Mutations in a nanobody designed against a Haemophilus influenzae usher protein

The starting design is a nanobody (VHH) with this sequence: EVQLVESGGGLVQPGGSLTLSCAASGFTFDNTPMAWYRQAPGKKRELVAIIIFGDIAGYMDSVKGRFTISRDNAKNSVYLQMNSLRAEDTAVYYCARFVPRRGGGGPRHHSWGQGTLVTVSS

Its target is the Haemophilus influenzae usher protein, possibly a single domain of it: MIDFETKRNRLVLFNLTRTNGELLPMASEAYDEQGQFVGYVVQNGVLFAGGLQQPKGTIKVSWGNGEQNQCHFDYSVNLDNATQMQQYEKVCQ

Co-folded model of the target and the binder:
């Protein structure tokens, strides 16, 4: 389980879009390939990911049961750049 | 034991304002994700606002620009400032701690408080 109280400085932002033009719901949950919770979509489709353990992988975003309430995207981030908040544009499909 | 106590509800005219408060105890409050939900008569409880990482906030579309969520870690409290209230904002308001649901399905909390009733009526 990720401790969000102490991991603010490792926060990565993903500006997510869906292929159908819909925004991801507020409070959608994001999980890595190991099933670990890594963050929430907060506003305007932006995922605030504070729990990434690997520099690259796949994130699944879910807001309900079943395939119609989830999407995923691949990412590759630079975990060596601690001086700036990282922000990426991704299509969640 | 986790306890969440909501207060500040009341009767207000359309266009009016209210500030809701939530006193939390029984868990490490600092920067724990928190939310406000509401439930109108005959409807499902719905997420209104979320605050994560201490100060990053999100809102449902119908309240965006009118409601502001905030927190005070020293007082173990979460607030909802409600401005420009409308009849459709009438509901019992609940604060909640976010606990991620394994396998998706949206956020859950461990418990609900009694809530605080907001009535917007002329």
């Amino acid at each position: 389980m990720i401790d969000f109280e102490t991991k603010r400085n490792r926060l990565v932002l993903f500006n997510l879009t869906r292929t159908n033009g819909e925004l991801l719901p507020m409070a959608s949950e994001a999980y890595d390939e190991q099933g670990q919770f890594v963050g929430y979509v907060v506003q305007n489709g932006v995922l605030f990911a504070g729990g990434l353990q690997q520099p690259k992988g796949t994130i699944k975003v879910s807001w309900g049961n079943g395939e119609q309430n989830q999407c995923h995207f691949d990412y590759s981030v630079n975990l060596d750049n601690a001086t700036q908040m990282q922000q990426y544009e991704k299509v969640c499909q | 034991e986790v306890q969440l106590v909501e207060s500040g509800g009341g009767l207000v005219q359309p266009g009016g304002s209210l500030t809701l408060s939530c006193a939390a105890s029984g868990f490490t409050f600092d920067n724990t994700p928190m939310a406000w939900y509401r439930q109108a008569p005959g409807k499902k409880r719905e997420l209104v606002a979320i605050i994560i990482f201490g100060d990053i906030a999100g809102y449902m579309d119908s309240v965006k620009g009118r409601f502001t969520i905030s927190r005070d870690n020293a007082k173990n409290s979460v607030y909802l400032q409600m401005n420009s209230l409308r009849a459709e904002d009438t509901a019992v308001y609940y604060c909640a701690r976010f606990v991620p649901r394994r396998g998706g399905g949206g956020p859950r909390h461990h418990s609900w408080g009694q809530g605080t009733l907001v009535t917007v009526s002329s």

Every structure and outcome here is computed, and none has been confirmed by experiment. Numbering is sequential along each chain.

The nanobody's CDR2 lies across a largely hydrophobic surface: I50 meets target M26 and A27, I52 meets target Y40, V42 and F48, and F53 meets target F4, L11 and F48. In CDR3, F98 rests on target Y40 and P100 on target F37. This design is the first template, and all mutations are in the nanobody.

Q: How does G58L alter the way the binder recognises the target?

A: Predicted recognition worsens. G58 in CDR2 just grazes target M26, V42 and Q43, and with leucine there the binder cannot be placed reliably. There may be too little room for a bulky side chain.

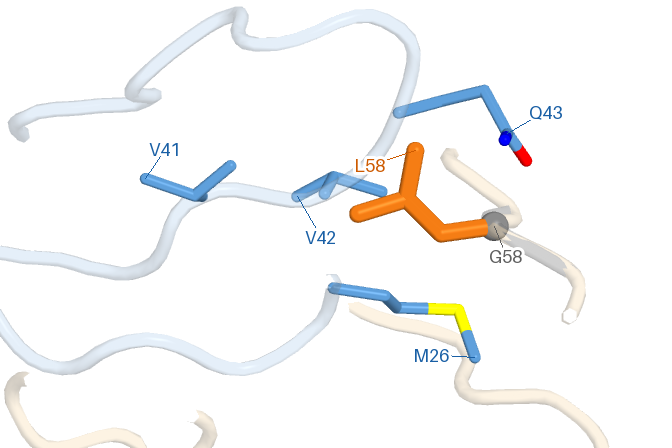
G58L laid onto the template's pose by target M26, V42 and Q43, with the old side chain gray, the new one orange and target residues blue. Only one of the repeated predictions is pictured each time, with dashes for its possible hydrogen bonds; the discussion ignores those that don't recur across predictions.

Q: After P100M, how well does this binder bind?

A: Less well than before, by prediction. P100 leans on target F37, whereas the mutant finds no convincing position. Methionine is also hydrophobic, so the loss may reflect proline's compact shape or its stiffening of CDR3.

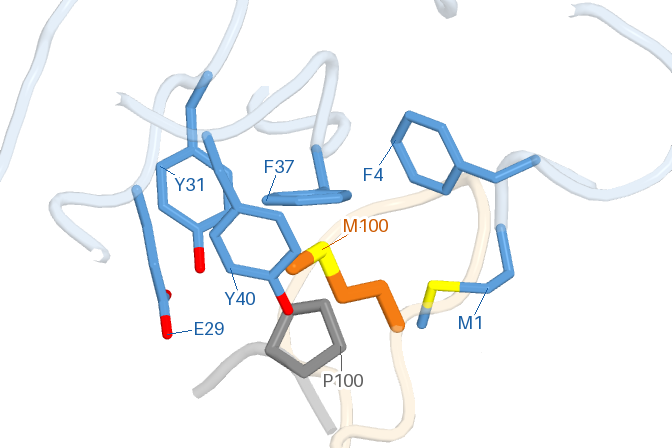
P100M laid onto the template's pose by target Y31, F37 and Y40.

Q: Is it true that I50P would leave binding unaffected?

A: No, binding is expected to drop. I50 covers target M26 and A27, and with proline the docking becomes uncertain. Proline has less reach and no backbone NH, so it may disturb both the packing and the local fold.

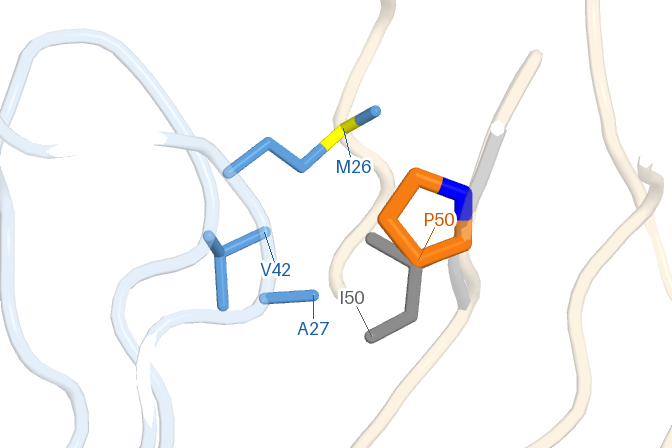
I50P laid onto the template's pose by target M26, A27 and V42.

Q: Does the I52L mutant gain or lose affinity?

A: It loses predicted affinity. I52 fits against target Y40, V42 and F48, but the mutant has no dependable placement. The two side chains are the same size, which suggests that their branching matters.

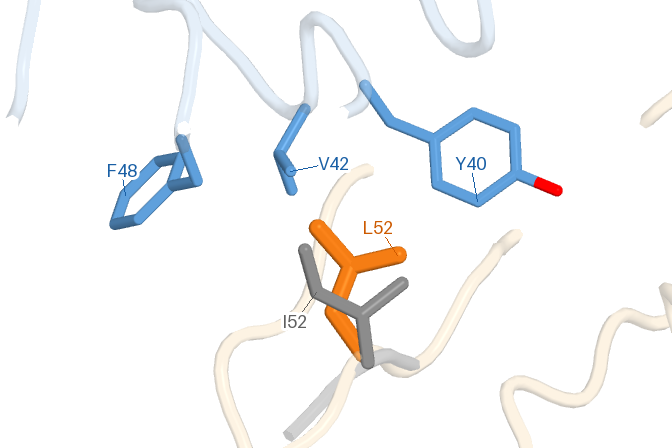
I52L laid onto the template's pose by target Y40, V42 and F48.

Q: Is G104F a gain-of-affinity mutation?

A: Yes, modelled affinity improves. G104 in CDR3 only skims target Y31, S62 and G64, while phenylalanine settles against target Y31, K60, V61, S62 and Q70. The ring probably buries surface that glycine leaves open. Binder R101 also gains packing and a salt bridge with target E29. This mutant becomes the template.

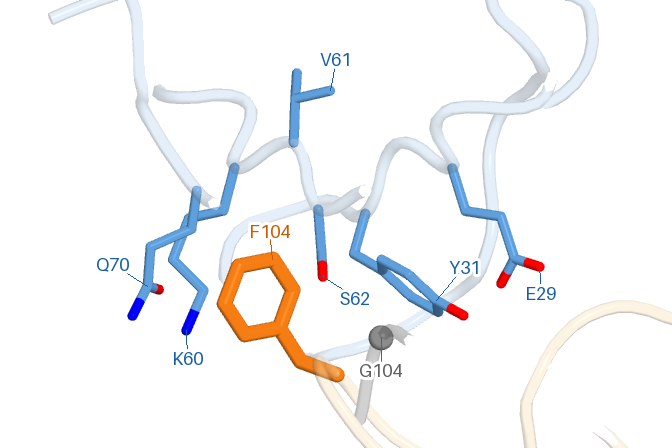
G104F with target E29, Y31, K60, V61, S62 and Q70.

Q: Judge the F53N mutant: does binding drop?

A: Yes, predicted binding drops sharply. In the template, F53 nestles among target F4, L11 and F48 and makes a backbone hydrogen bond to target R8. Asparagine yields no trustworthy arrangement, presumably because a small polar amide cannot cover that hydrophobic patch.

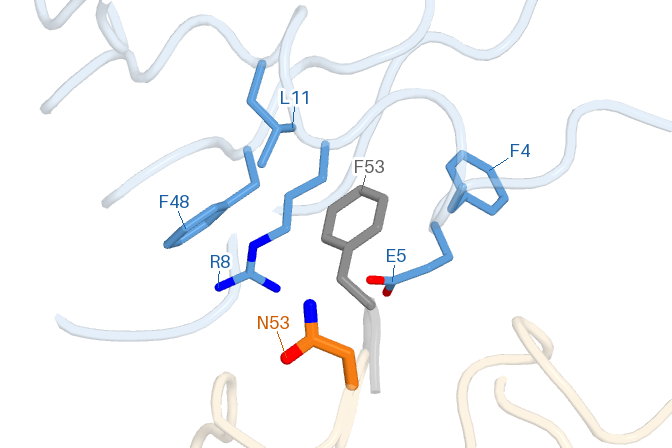
F53N laid onto the template's pose by target F4, R8, L11 and F48.

Q: How does F53D alter recognition of the target?

A: Computed recognition worsens greatly, and the binder's position is again uncertain. Aspartate gives up the ring's contacts with target F4, L11 and F48, and burying a charge among them would probably be costly, even with target R8 nearby.

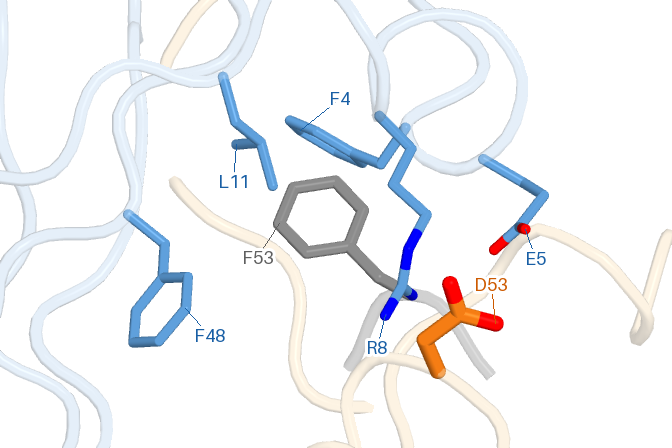
F53D laid onto the template's pose by target F4, R8, L11 and F48.

Q: After I50G, how well does this binder bind?

A: It is predicted to bind far less well. I50 contacts target M26 in this template, and without the side chain no reliable complex emerges. Together with I50P, this suggests that the position needs hydrophobic bulk on a well-supported backbone.

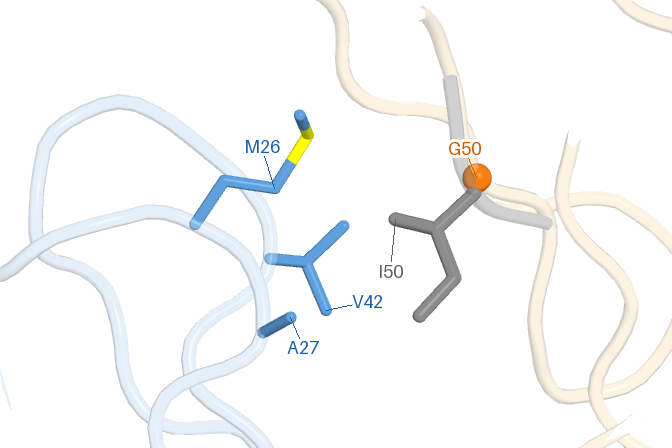
I50G laid onto the template's pose by target M26, A27 and V42.

Q: Is it true that G54Y would leave binding unaffected?

A: No, binding is expected to rise. G54 hardly reaches target E5, whereas tyrosine lies against target T6 and L11, apparently extending the patch covered by binder F53. Binder I50 also regains contact with target A27. The template now carries G54Y and G104F.

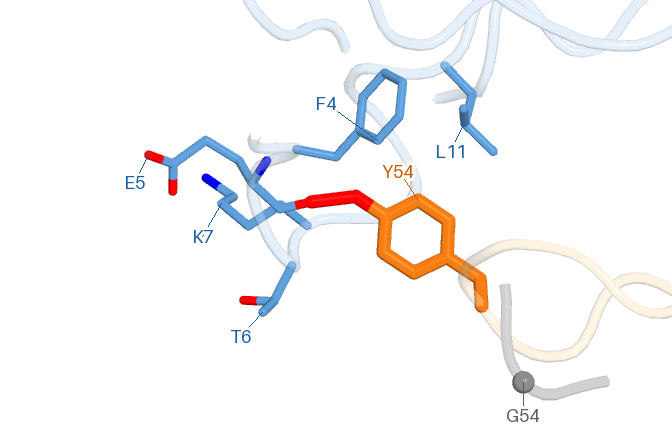
G54Y with target F4, E5, T6, K7 and L11.

Q: On this template, does I52L gain or lose affinity?

A: It loses predicted affinity here too. Leucine keeps isoleucine's contacts with target Y40 and V42, and binder F98 adds a backbone hydrogen bond to target Y40, but binder F53 parts from target F48. The altered branching may unsettle neighbouring packing.

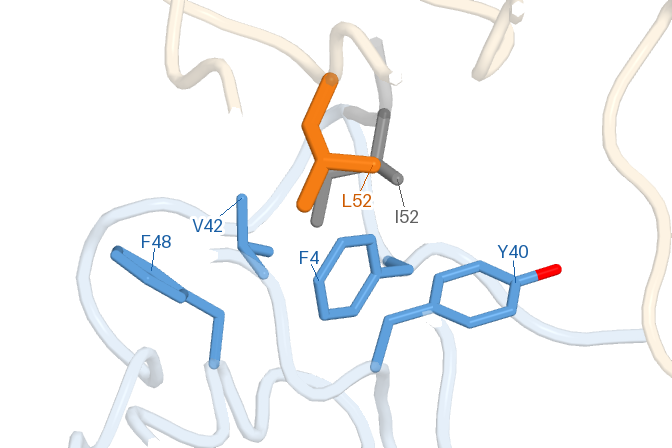
I52L with target F4, Y40, V42 and F48.

Q: Is R108H a gain-of-affinity mutation?

A: No, computed affinity is essentially unchanged. R108 in CDR3 lies against target E29 and forms a salt bridge with it. Histidine offers a hydrogen bond instead, which may be enough, while binder I50 loses target A27. The template keeps arginine.

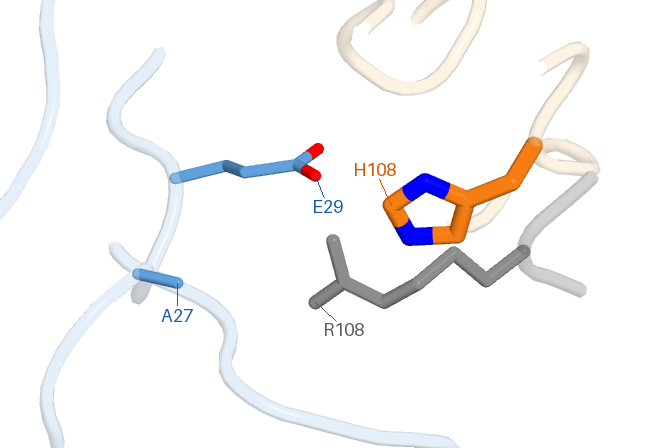
R108H with target A27 and E29.

Q: Judge the Y54F mutant: does binding drop?

A: No, predicted binding holds about steady. Phenylalanine stays on target L11 and trades target T6 for R8, while binder I50 slips off target A27. The ring seems to matter more than the hydroxyl. The template keeps tyrosine.

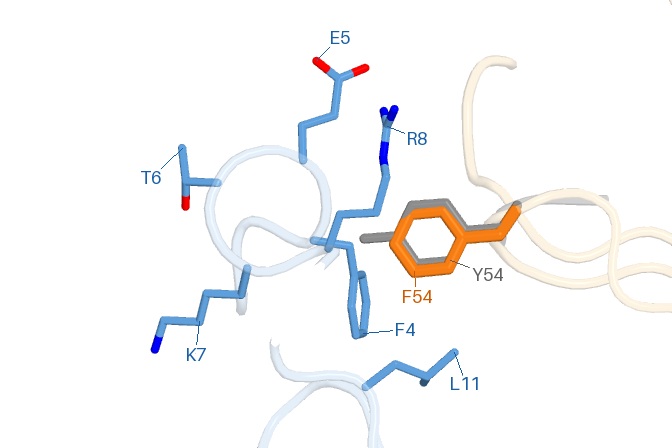
Y54F with target T6, R8 and L11.

Q: How does Y54V alter recognition of the target?

A: Modelled recognition worsens greatly. Valine gives up target T6 and L11 and merely brushes target E5. Binder I50, I52 and F53 lose target A27, Y40 and F48 respectively. New contacts do not compensate: binder N31 meets target D3, and target R8 gains packing from binder F53 and a salt bridge from binder D55. A short, branched side chain may shift how all of CDR2 sits.

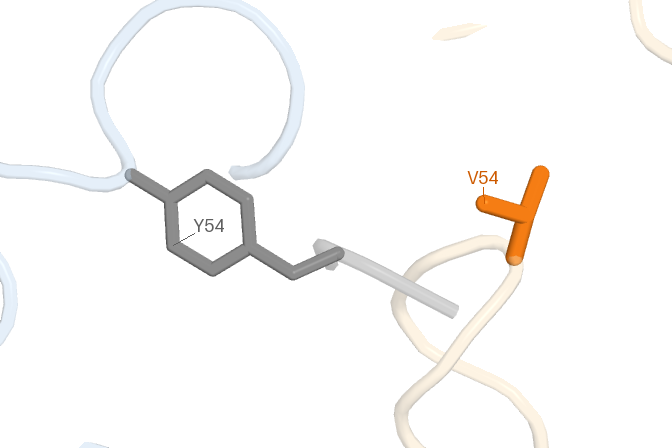
Y54V, with the template laid onto the mutant's pose.

Q: After G106N, how well does this binder bind?

A: About as well as before, by prediction. Both glycine and asparagine make only glancing contact with target N65, so this CDR3 position appears peripheral. The mutation is not carried forward.

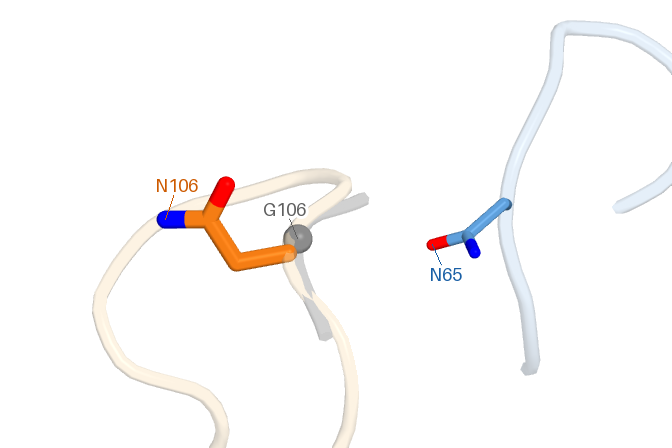
G106N with target N65.

Q: Is it true that P100I would leave binding unaffected?

A: No, binding is expected to drop. Isoleucine keeps proline's contact with target F37 and adds target M1 and Y40, so the contacts do not explain the loss. As with P100M, the loop may miss proline's constraint.

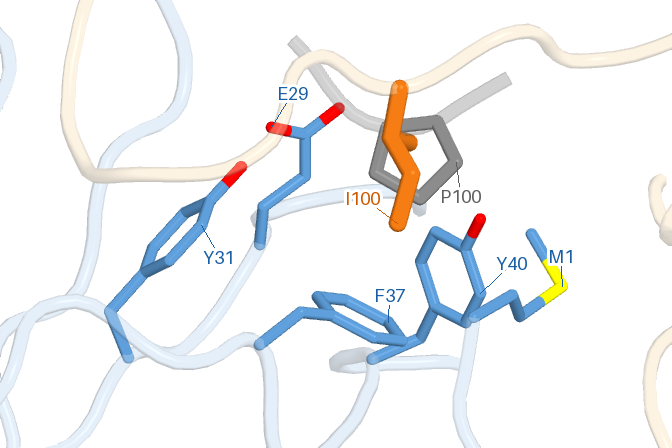
P100I with target M1, F37 and Y40.

Q: Does the F98L mutant gain or lose affinity?

A: It gains predicted affinity and becomes the template. F98 presses on target A27 and Y40, while leucine only grazes Y40, and target F4 switches partners from binder F53 to Y54. These contacts do not clearly explain the gain, though a smaller side chain might let the loops settle more easily.

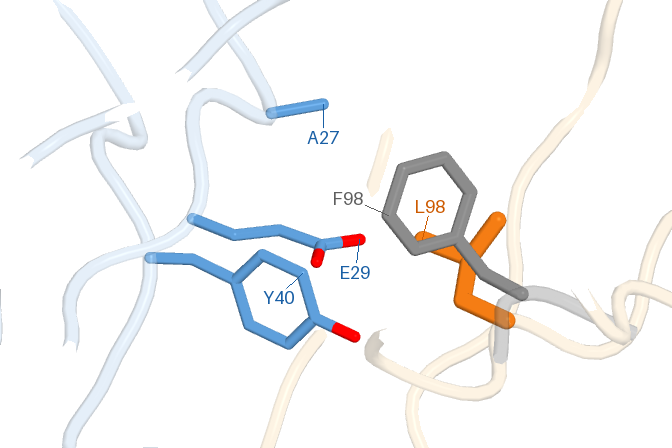
F98L with target A27, E29 and Y40.

The best design overall carries G54Y, F98L and G104F. It ranks far above the start, and its interface is predicted with confidence.

Its sequence is: EVQLVESGGGLVQPGGSLTLSCAASGFTFDNTPMAWYRQAPGKKRELVAIIIFYDIAGYMDSVKGRFTISRDNAKNSVYLQMNSLRAEDTAVYYCARLVPRRGFGGPRHHSWGQGTLVTVSS

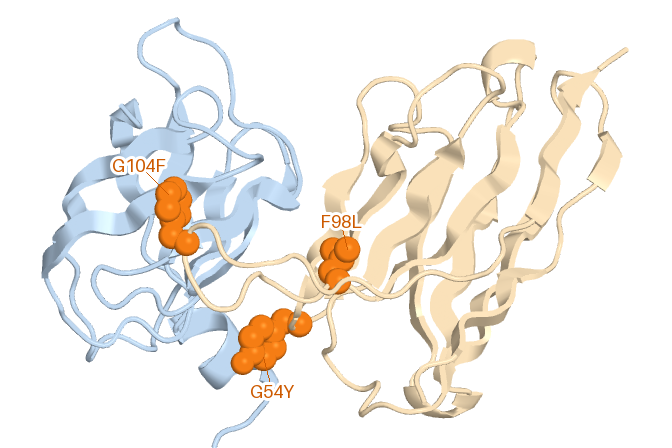
The final complex, with the target pale blue, the binder pale orange and side chains that differ from the start as orange spheres.

Against this target, the predictions favor a hydrophobic CDR2: isoleucine at 50 for target M26 and A27, isoleucine at 52 for target Y40 and V42, and aromatic rings at 53 and 54 around target L11 and F4. In CDR3 they favor leucine over phenylalanine at 98, proline at 100 against target F37, and phenylalanine at 104 against target Y31, K60 to S62, and Q70. Either arginine or histidine at 108 can partner target E29. Binder P33, L47, I56 and K64 add packing, and Y59 and R101 add backbone hydrogen bonds, although no mutant tests them.

The predictions disfavor small polar or acidic residues at 53, glycine or proline at 50, leucine at 52 or 58, valine at 54, and methionine or isoleucine at 100. Hydrophobicity alone appears insufficient, as each side chain also needs a shape that fits its site.